User: I'm starting from a nanobody, a single-domain binder, aimed at TsaE, a bacterial protein that helps make a modified base in tRNA. Residues are counted straight along each chain.
Target sequence: MVYEIKSIETLDKFAQSLIEEWGDKRIFALEGPMGAGKTTIINSICRHLQCMDNVSSPTFAIINVYRTKEQGNIYHFDLYRLKNADELLATGALEYFDSGSWCFIEWPEIADNLLPDDTVWIKIRVLEDDTRRLEVQLKAGNCQKTM
Starting binder: QVQLQESGGGLVQAGGSLTLSCAVSGLTFSDYYMGWFRQAPGKEREFVAAILSRGGSTYYTDSVKGRFTISRDNAKNTVFLQMNSLKPEDTAVYYCAAISKKYAEAIYSSSGYDYWGQGTQVTVSS

A model of the two together, with the target as the first chain:
Amino acid sequence: MVYEIKSIETLDKFAQSLIEEWGDKRIFALEGPMGAGKTTIINSICRHLQCMDNVSSPTFAIINVYRTKEQGNIYHFDLYRLKNADELLATGALEYFDSGSWCFIEWPEIADNLLPDDTVWIKIRVLEDDTRRLEVQLKAGNCQKTM
Amino acid sequence: QVQLQESGGGLVQAGGSLTLSCAVSGLTFSDYYMGWFRQAPGKEREFVAAILSRGGSTYYTDSVKGRFTISRDNAKNTVFLQMNSLKPEDTAVYYCAAISKKYAEAIYSSSGYDYWGQGTQVTVSS
Repeated sequence: MVYEIKSIETLDKFAQSLIEEWGDKRIFALEGPMGAGKTTIINSICRHLQCMDNVSSPTFAIINVYRTKEQGNIYHFDLYRLKNADELLATGALEYFDSGSWCFIEWPEIADNLLPDDTVWIKIRVLEDDTRRLEVQLKAGNCQKTM
Repeated sequence: QVQLQESGGGLVQAGGSLTLSCAVSGLTFSDYYMGWFRQAPGKEREFVAAILSRGGSTYYTDSVKGRFTISRDNAKNTVFLQMNSLKPEDTAVYYCAAISKKYAEAIYSSSGYDYWGQGTQVTVSS
């Protein structure tokens, strides 16, 4: 699936579409260069999940926990500072993935082998006109979704 | 006493399907992640698939992605491996294994799993 974000309106439509079309999944990995807008995109998704907390990148904390009105907790990971997947494992990450709660992961590449195969992978490219092009697919496995 | 008992193996033609089952007793099933490993003749036991205790998060080796599906039924203490589009290279003894989620440092490594079944033979003919 491919989406384009050009404005606040198209960002909001992306967030809504992601929840409607991919909301049977819980783990979302956002791959993109610095400044691609990963935290901004996560914030928009969290608003559609009725998040009650301010969303910011957990670069030093590794994991932020947000509350929602009716969707349970949201776990927001930032793996930028991790050296390897073992450092993520040491945080107890498997328990977060197993929790049934929403998980949003920035800089997921270093921990690819720890992310479940039912992870939704969002690859963000910044185009020459500053449009963000988002390619959304399952990390691996049996998904052949069309849209 | 912990017991893991695989079933559903057998002979199948290439392109065919099999469902493996593993009945688990003697442990609190919801406290364990479950895995499938396989061992072909002359090879080491290799990781195939794993599923976390709530049943939503799954892991697969690259060669089976898109063809195999792991699932679990916590009410029946059973884990399954649905194998589709089988290939001759899938021929192996398949083992069910359990790892405590409290000690799961390496979900992909056979050395991390505490309990093992006796295995079931899967043979894929060309």
How does the starting design sit?

Reply: All three CDR loops of the binder take part. In CDR1, Tyr33 lies against the target's Leu94 and hydrogen-bonds to its Glu95. In CDR2, Leu52 packs against target Asp98, Ser53 and Arg54 hydrogen-bond around Asp98 and Ser99, and Ser57 reaches the backbone of Phe97. Tyr59 covers target residues Leu114, Leu115 and Pro116, and its side chain hydrogen-bonds to the backbone of Leu114. Thr58 pairs backbone to backbone with target Asp117, which also meets the binder's framework residues Tyr60 and Lys65. In CDR3, Tyr108 hydrogen-bonds to the backbone of target Asn113. These structures are computed, and so are the rankings below: they come from predicted interface scores, not from measured binding.

User: Take valine in place of Tyr59, in CDR2. How does that variant do?

Reply: It ranks worse, so the starting design remains the incumbent. Tyr59 spreads over target Leu114, Leu115 and Pro116 while hydrogen-bonding to the Leu114 backbone. With Val59, the model no longer settles on a reliable pose. Valine is smaller and has no polar group in its side chain, so it probably can't do both jobs.

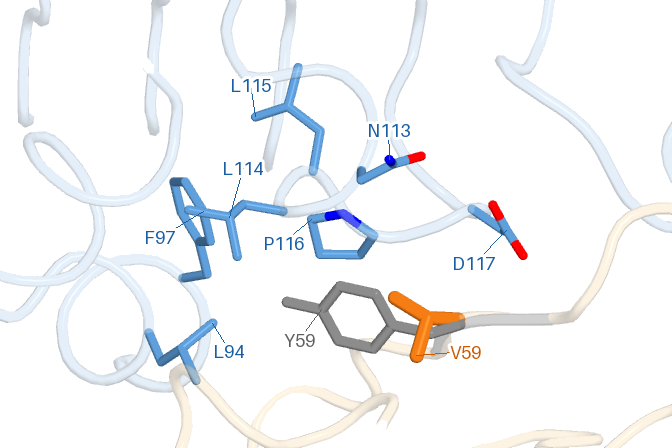
Valine (orange) in place of Tyr59 (gray), laid onto the earlier design's pose, with target residues (blue) including Leu114, Leu115 and Pro116. In every panel, a dashed line is a polar contact in that particular model; the text follows the consensus of the predictions, so the two can differ.

User: Next, two replacements together: arginine in place of Thr58 in CDR2, and proline in place of Tyr103 in CDR3.

Reply: This variant comes out ahead in the prediction and becomes the incumbent. Arg58 keeps the backbone pairing with target Asp117, while residue 103 has no steady target contact before or after. The salt bridge from the binder's Lys65 to Asp117 disappears. A positive charge near target Asp117 and Asp118 may help, but the two replacements arrive together, so neither can claim the gain.

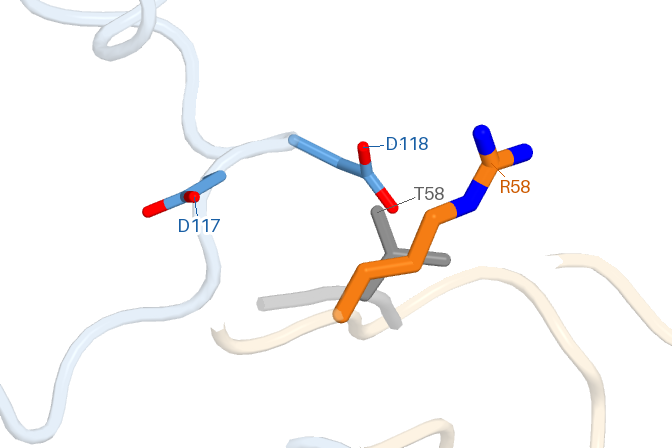
Arginine in place of Thr58, shown near target residues Asp117 and Asp118.

User: What about methionine in place of Leu52, in CDR2?

Reply: Predicted affinity decreases sharply, and the incumbent stays. Leu52 now packs against both Phe97 and Asp98 of the target. The methionine variant gives no dependable pose. Methionine is also hydrophobic, so greasiness alone doesn't seem to be enough here; the side chain's shape probably matters too.

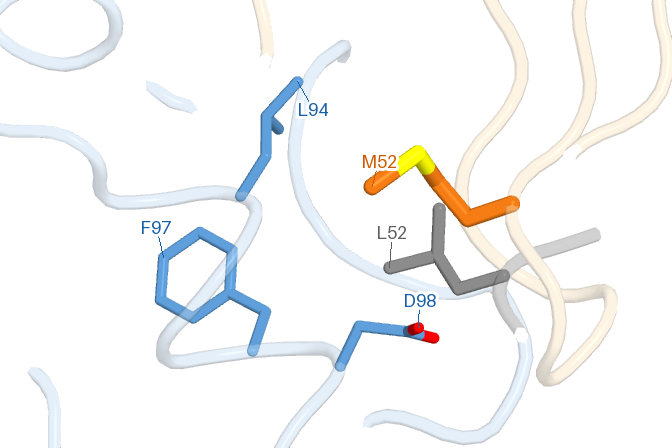
Methionine in place of Leu52, near target residues Leu94, Phe97 and Asp98.

User: Another pair: leucine in place of Tyr59, and glycine in place of Tyr108 in CDR3.

Reply: The pair is far inferior by the score, and the incumbent is unchanged. Both tyrosines hydrogen-bond to the target's backbone, Tyr59 at Leu114 and Tyr108 at Asn113, and both of those side-chain bonds are beyond leucine and glycine. The predicted binding arrangement becomes unreliable. This variant can't show how much each replacement contributes.

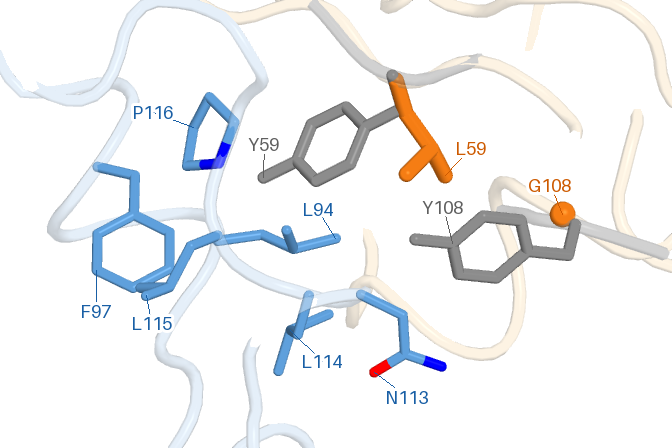
Leucine in place of Tyr59 and glycine in place of Tyr108, laid onto the earlier design's pose, near target residues including Asn113, Leu114 and Pro116.

User: And glutamine in place of Tyr33, in CDR1?

Reply: A large predicted loss, so the incumbent holds. In the incumbent, Tyr33 packs on target Leu94 and Asp98. Glutamine can still form hydrogen bonds, but it lacks an aromatic ring to lay against Leu94, which is the likely weakness. No trustworthy pose remains.

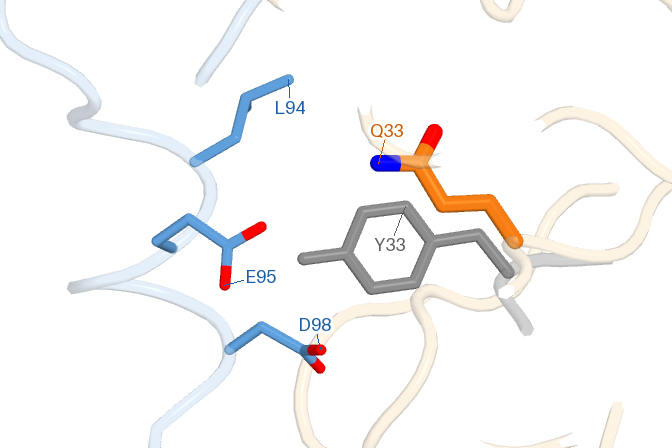
Glutamine in place of Tyr33, near target residues Leu94, Glu95 and Asp98.

User: Back to Leu52: how does asparagine do there?

Reply: It ranks far worse, and the incumbent carries on. Leu52 rests on Phe97 and Asp98 of the target. Asparagine is of similar size but polar, so it probably makes a poor partner for Phe97, and the model can't place the complex with confidence.

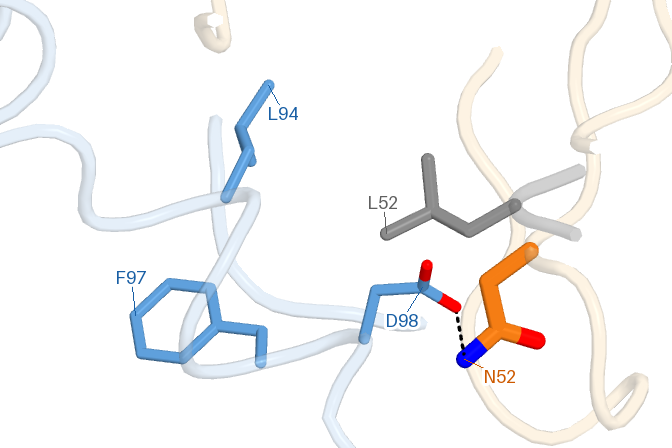
Asparagine in place of Leu52, near target residues Leu94, Phe97 and Asp98.

User: Now arginine in place of Ala104, in CDR3.

Reply: Predicted affinity increases, and this variant is the new incumbent. The contacts don't really say why. Ala104 only grazes target Leu89 and Leu94, and Arg104 only grazes Leu89. Nearby, the binder's Tyr108 switches its hydrogen bond from the backbone of target Asn113 to that residue's side chain, which is a change of partner atom rather than a clear gain.

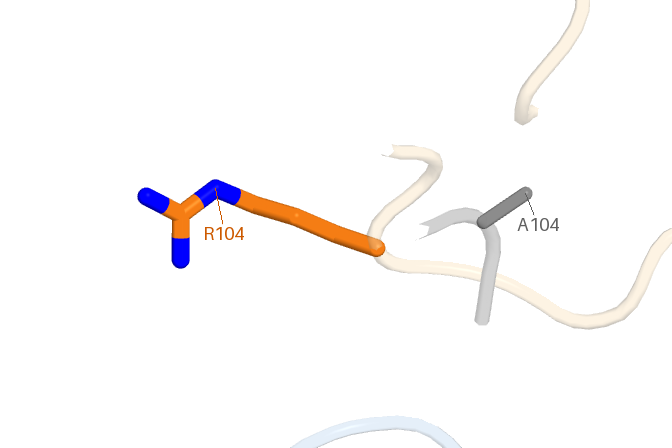
Arginine in place of Ala104, with the old binder laid onto the new pose and no target residue close enough to be drawn.

User: Its neighbour, then: aspartate in place of Glu105.

Reply: This one comes out behind in the prediction, so the incumbent with Arg104 stays. Both side chains make only marginal contact with target Leu89, and they carry the same charge. Elsewhere, Arg58 gains a backbone hydrogen bond to target Asp118, and Tyr108 returns to the backbone of Asn113. Nothing in those contacts accounts for the drop.

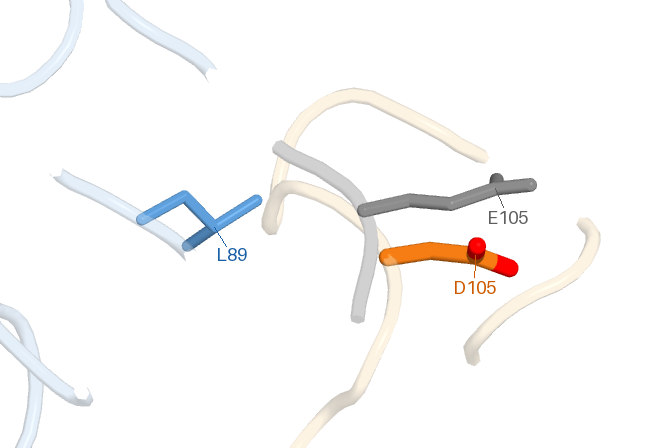
Aspartate in place of Glu105, near target residue Leu89.

User: Does tryptophan in place of Leu52 change the picture?

Reply: It is inferior by a wide margin, and the incumbent is kept. Leucine's contacts with target Phe97 and Asp98 give way to a complex the model can't pin down. Tryptophan is hydrophobic but much bulkier, so there is probably too little room for it.

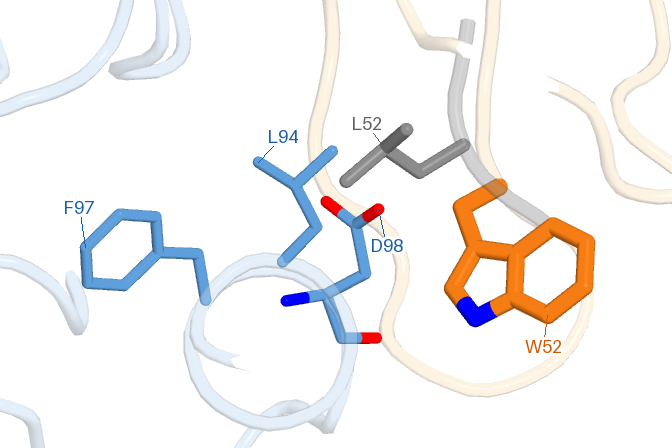
Tryptophan in place of Leu52, near target residues Leu94, Phe97 and Asp98.

User: Leucine in place of Tyr59, this time on its own?

Reply: The predicted loss is large, even with Tyr108 left intact, and the incumbent remains. So the replacement at 59 is damaging by itself, while the effect of glycine at 108 stays unknown. Leucine is hydrophobic, as valine is, but neither can supply tyrosine's hydrogen bond to the Leu114 backbone or its aromatic surface. Again there is no pose to rely on.

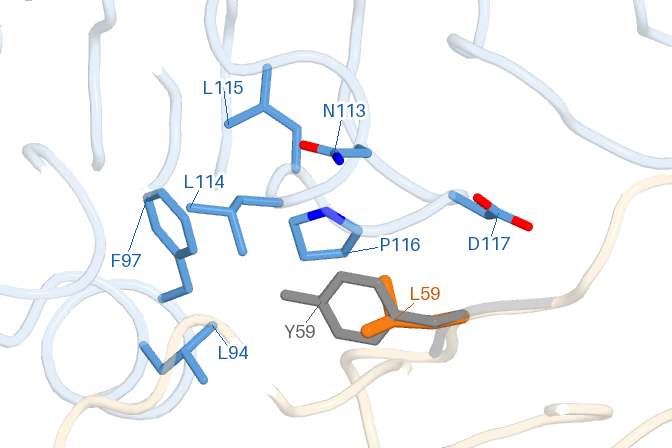
Leucine in place of Tyr59, laid onto the earlier design's pose, near target residues including Leu114, Leu115 and Pro116.

User: Valine in place of Leu52?

Reply: Predicted affinity falls steeply, leaving the incumbent in place. Valine is hydrophobic and branched like leucine, but shorter, so it may not fill the space against target Phe97 and Asp98. The model offers no convincing pose.

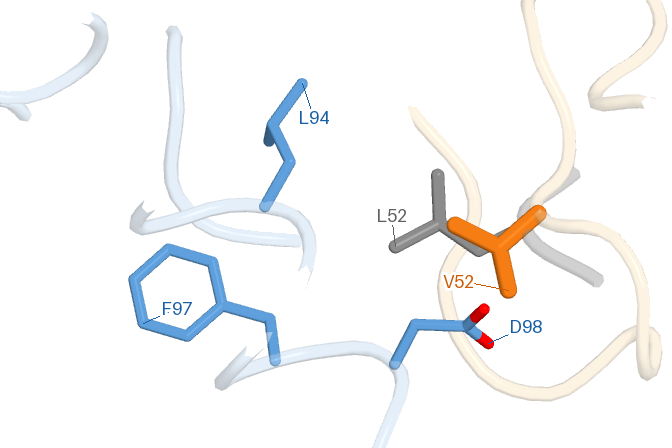
Valine in place of Leu52, near target residues Leu94, Phe97 and Asp98.

User: Let's move along CDR2, to histidine in place of Arg54.

Reply: This variant is superior by the score and takes over as the incumbent. Arg54 packs on target Asp98, Ser99 and Gly100, and its side chain hydrogen-bonds to the Ser99 backbone. His54 gives up the contacts with Ser99 and Gly100 but adds a hydrogen bond to the side chain of Asp98, keeping the backbone one. Arg58 also gains a backbone hydrogen bond to target Asp118. A closer polar match with Asp98 may outweigh the lost reach.

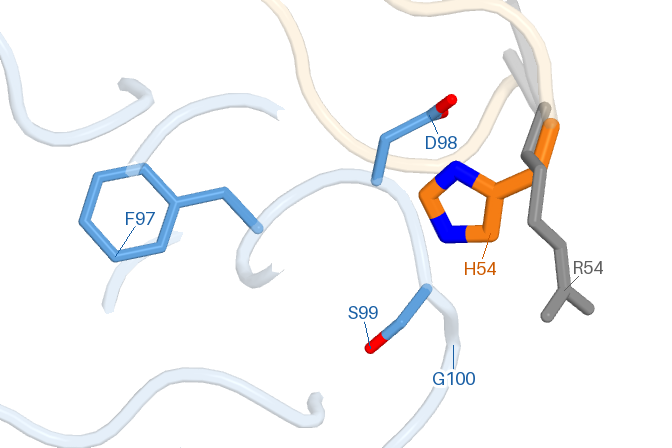
Histidine in place of Arg54, near target residues Phe97, Asp98, Ser99 and Gly100.

User: With His54 in place, how does asparagine at Leu52 do now?

Reply: It still ranks far worse, and the incumbent doesn't change. Leu52 keeps its packing on target Phe97 and Asp98 in the His54 background, and asparagine again leaves the model without a confident arrangement. The polar side chain seems no better suited to this spot than before.

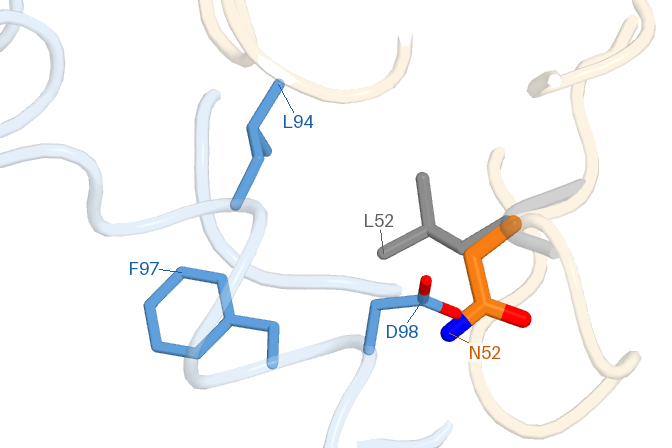
Asparagine in place of Leu52, laid onto the earlier design's pose, near target residues Leu94, Phe97 and Asp98.

User: And glycine in place of Ala106, in CDR3?

Reply: A predicted gain, so this variant becomes the incumbent. Residue 106 itself makes only glancing contact with target Leu89 either way. The changes are around it: Pro103 now packs on target Leu94, Tyr108 hydrogen-bonds to the Asn113 backbone, and the binder's Lys65 no longer sits near the like-charged Lys139. Glycine's small size may let the loop settle better, though that is only an inference.

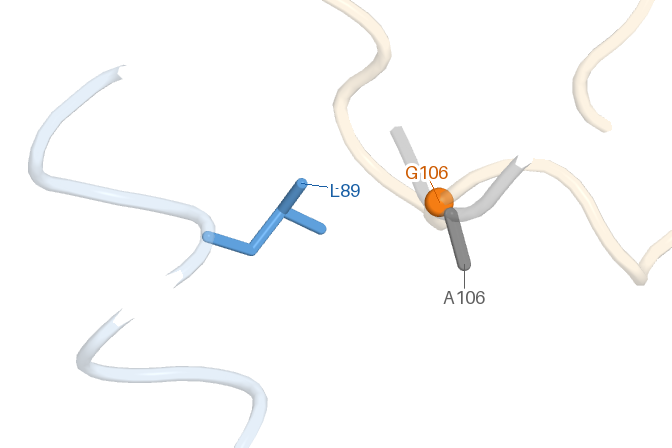
Glycine in place of Ala106, near target residue Leu89.

User: What does lysine in place of Arg58 do?

Reply: It ranks worse, so Arg58 stays in the incumbent. Arg58 has a salt bridge and a backbone hydrogen bond to target Asp118, plus backbone pairing with Asp117. Lys58 keeps only the pairing. Both side chains are positive, so charge alone doesn't secure the contact; arginine's larger, multi-pronged polar group may hold Asp118 more readily.

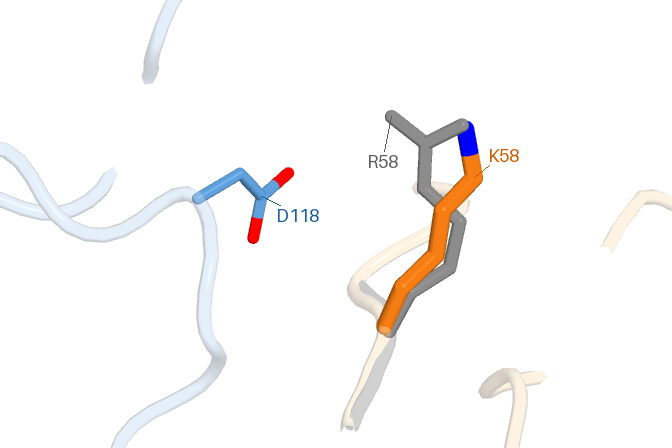
Lysine in place of Arg58, near target residue Asp118.

User: And isoleucine in place of Ser53, also in CDR2?

Reply: The variant falls behind in the prediction, and the incumbent stands. Ser53 bonds to target Asp98 through both its backbone and its side chain; Ile53 keeps only the backbone bond. Gly55 picks up backbone bonds to Asp98, but Leu52 loses its packing on Phe97, and Arg58 loses its links to Asp118. A greasy side chain facing an acidic residue is a likely cause.

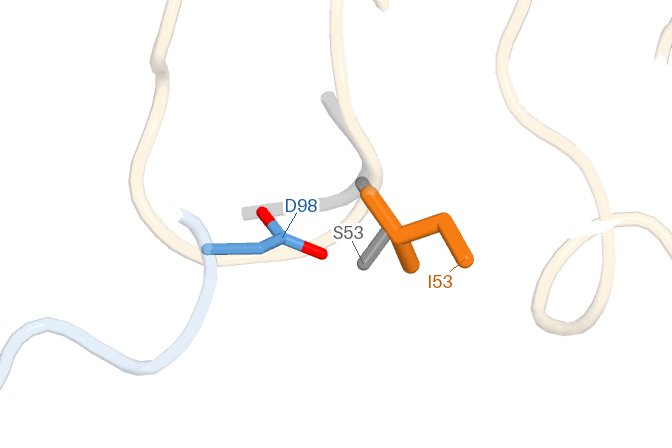
Isoleucine in place of Ser53, near target residue Asp98.

User: So which design is best overall?

Reply: The incumbent carrying Arg58, Pro103, Arg104, His54 and Gly106 is the overall best, ranked far ahead of the starting design, with a confident predicted interface. Its Lys65 again forms a salt bridge with target Asp117, and Lys102 packs on Glu95. Whether it binds in reality is unknown.
Final binder: QVQLQESGGGLVQAGGSLTLSCAVSGLTFSDYYMGWFRQAPGKEREFVAAILSHGGSRYYTDSVKGRFTISRDNAKNTVFLQMNSLKPEDTAVYYCAAISKKPREGIYSSSGYDYWGQGTQVTVSS

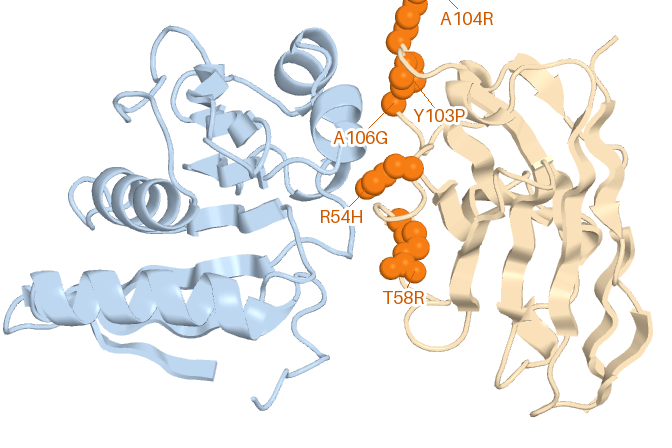
The whole final complex, target in pale blue and binder in pale orange, with the side chains that differ from the start as orange spheres.

User: What does this target want from a binder, then?

Reply: The predictions favor a CDR2 that matches a surface of mixed character. Position 52 wants leucine: methionine, valine, tryptophan and asparagine all rank far worse, so both greasiness and fit seem to count beside target Phe97 and Asp98. Position 59 wants tyrosine, which covers Leu114 to Pro116 and bonds to the backbone; valine and leucine both fail to replace it.

Around the target's acidic residues, small or polar side chains do well. Serine at 53 is preferred to isoleucine, and histidine at 54 to arginine, both facing Asp98. At 58, arginine is preferred to lysine near Asp118, although its first gain over threonine came together with Pro103.

In CDR1, keep an aromatic side chain at 33 against Leu94; glutamine is a poor substitute. In CDR3, Tyr108 contacts Asn113, but its own importance is untested, since it was replaced only alongside Tyr59. Arginine at 104 and glycine at 106 are favored, and glutamate is preferred to aspartate at 105, for reasons the direct contacts leave mostly open. Above all, avoid swapping the central Leu52, Tyr59 or Tyr33 for something merely similar in size or greasiness.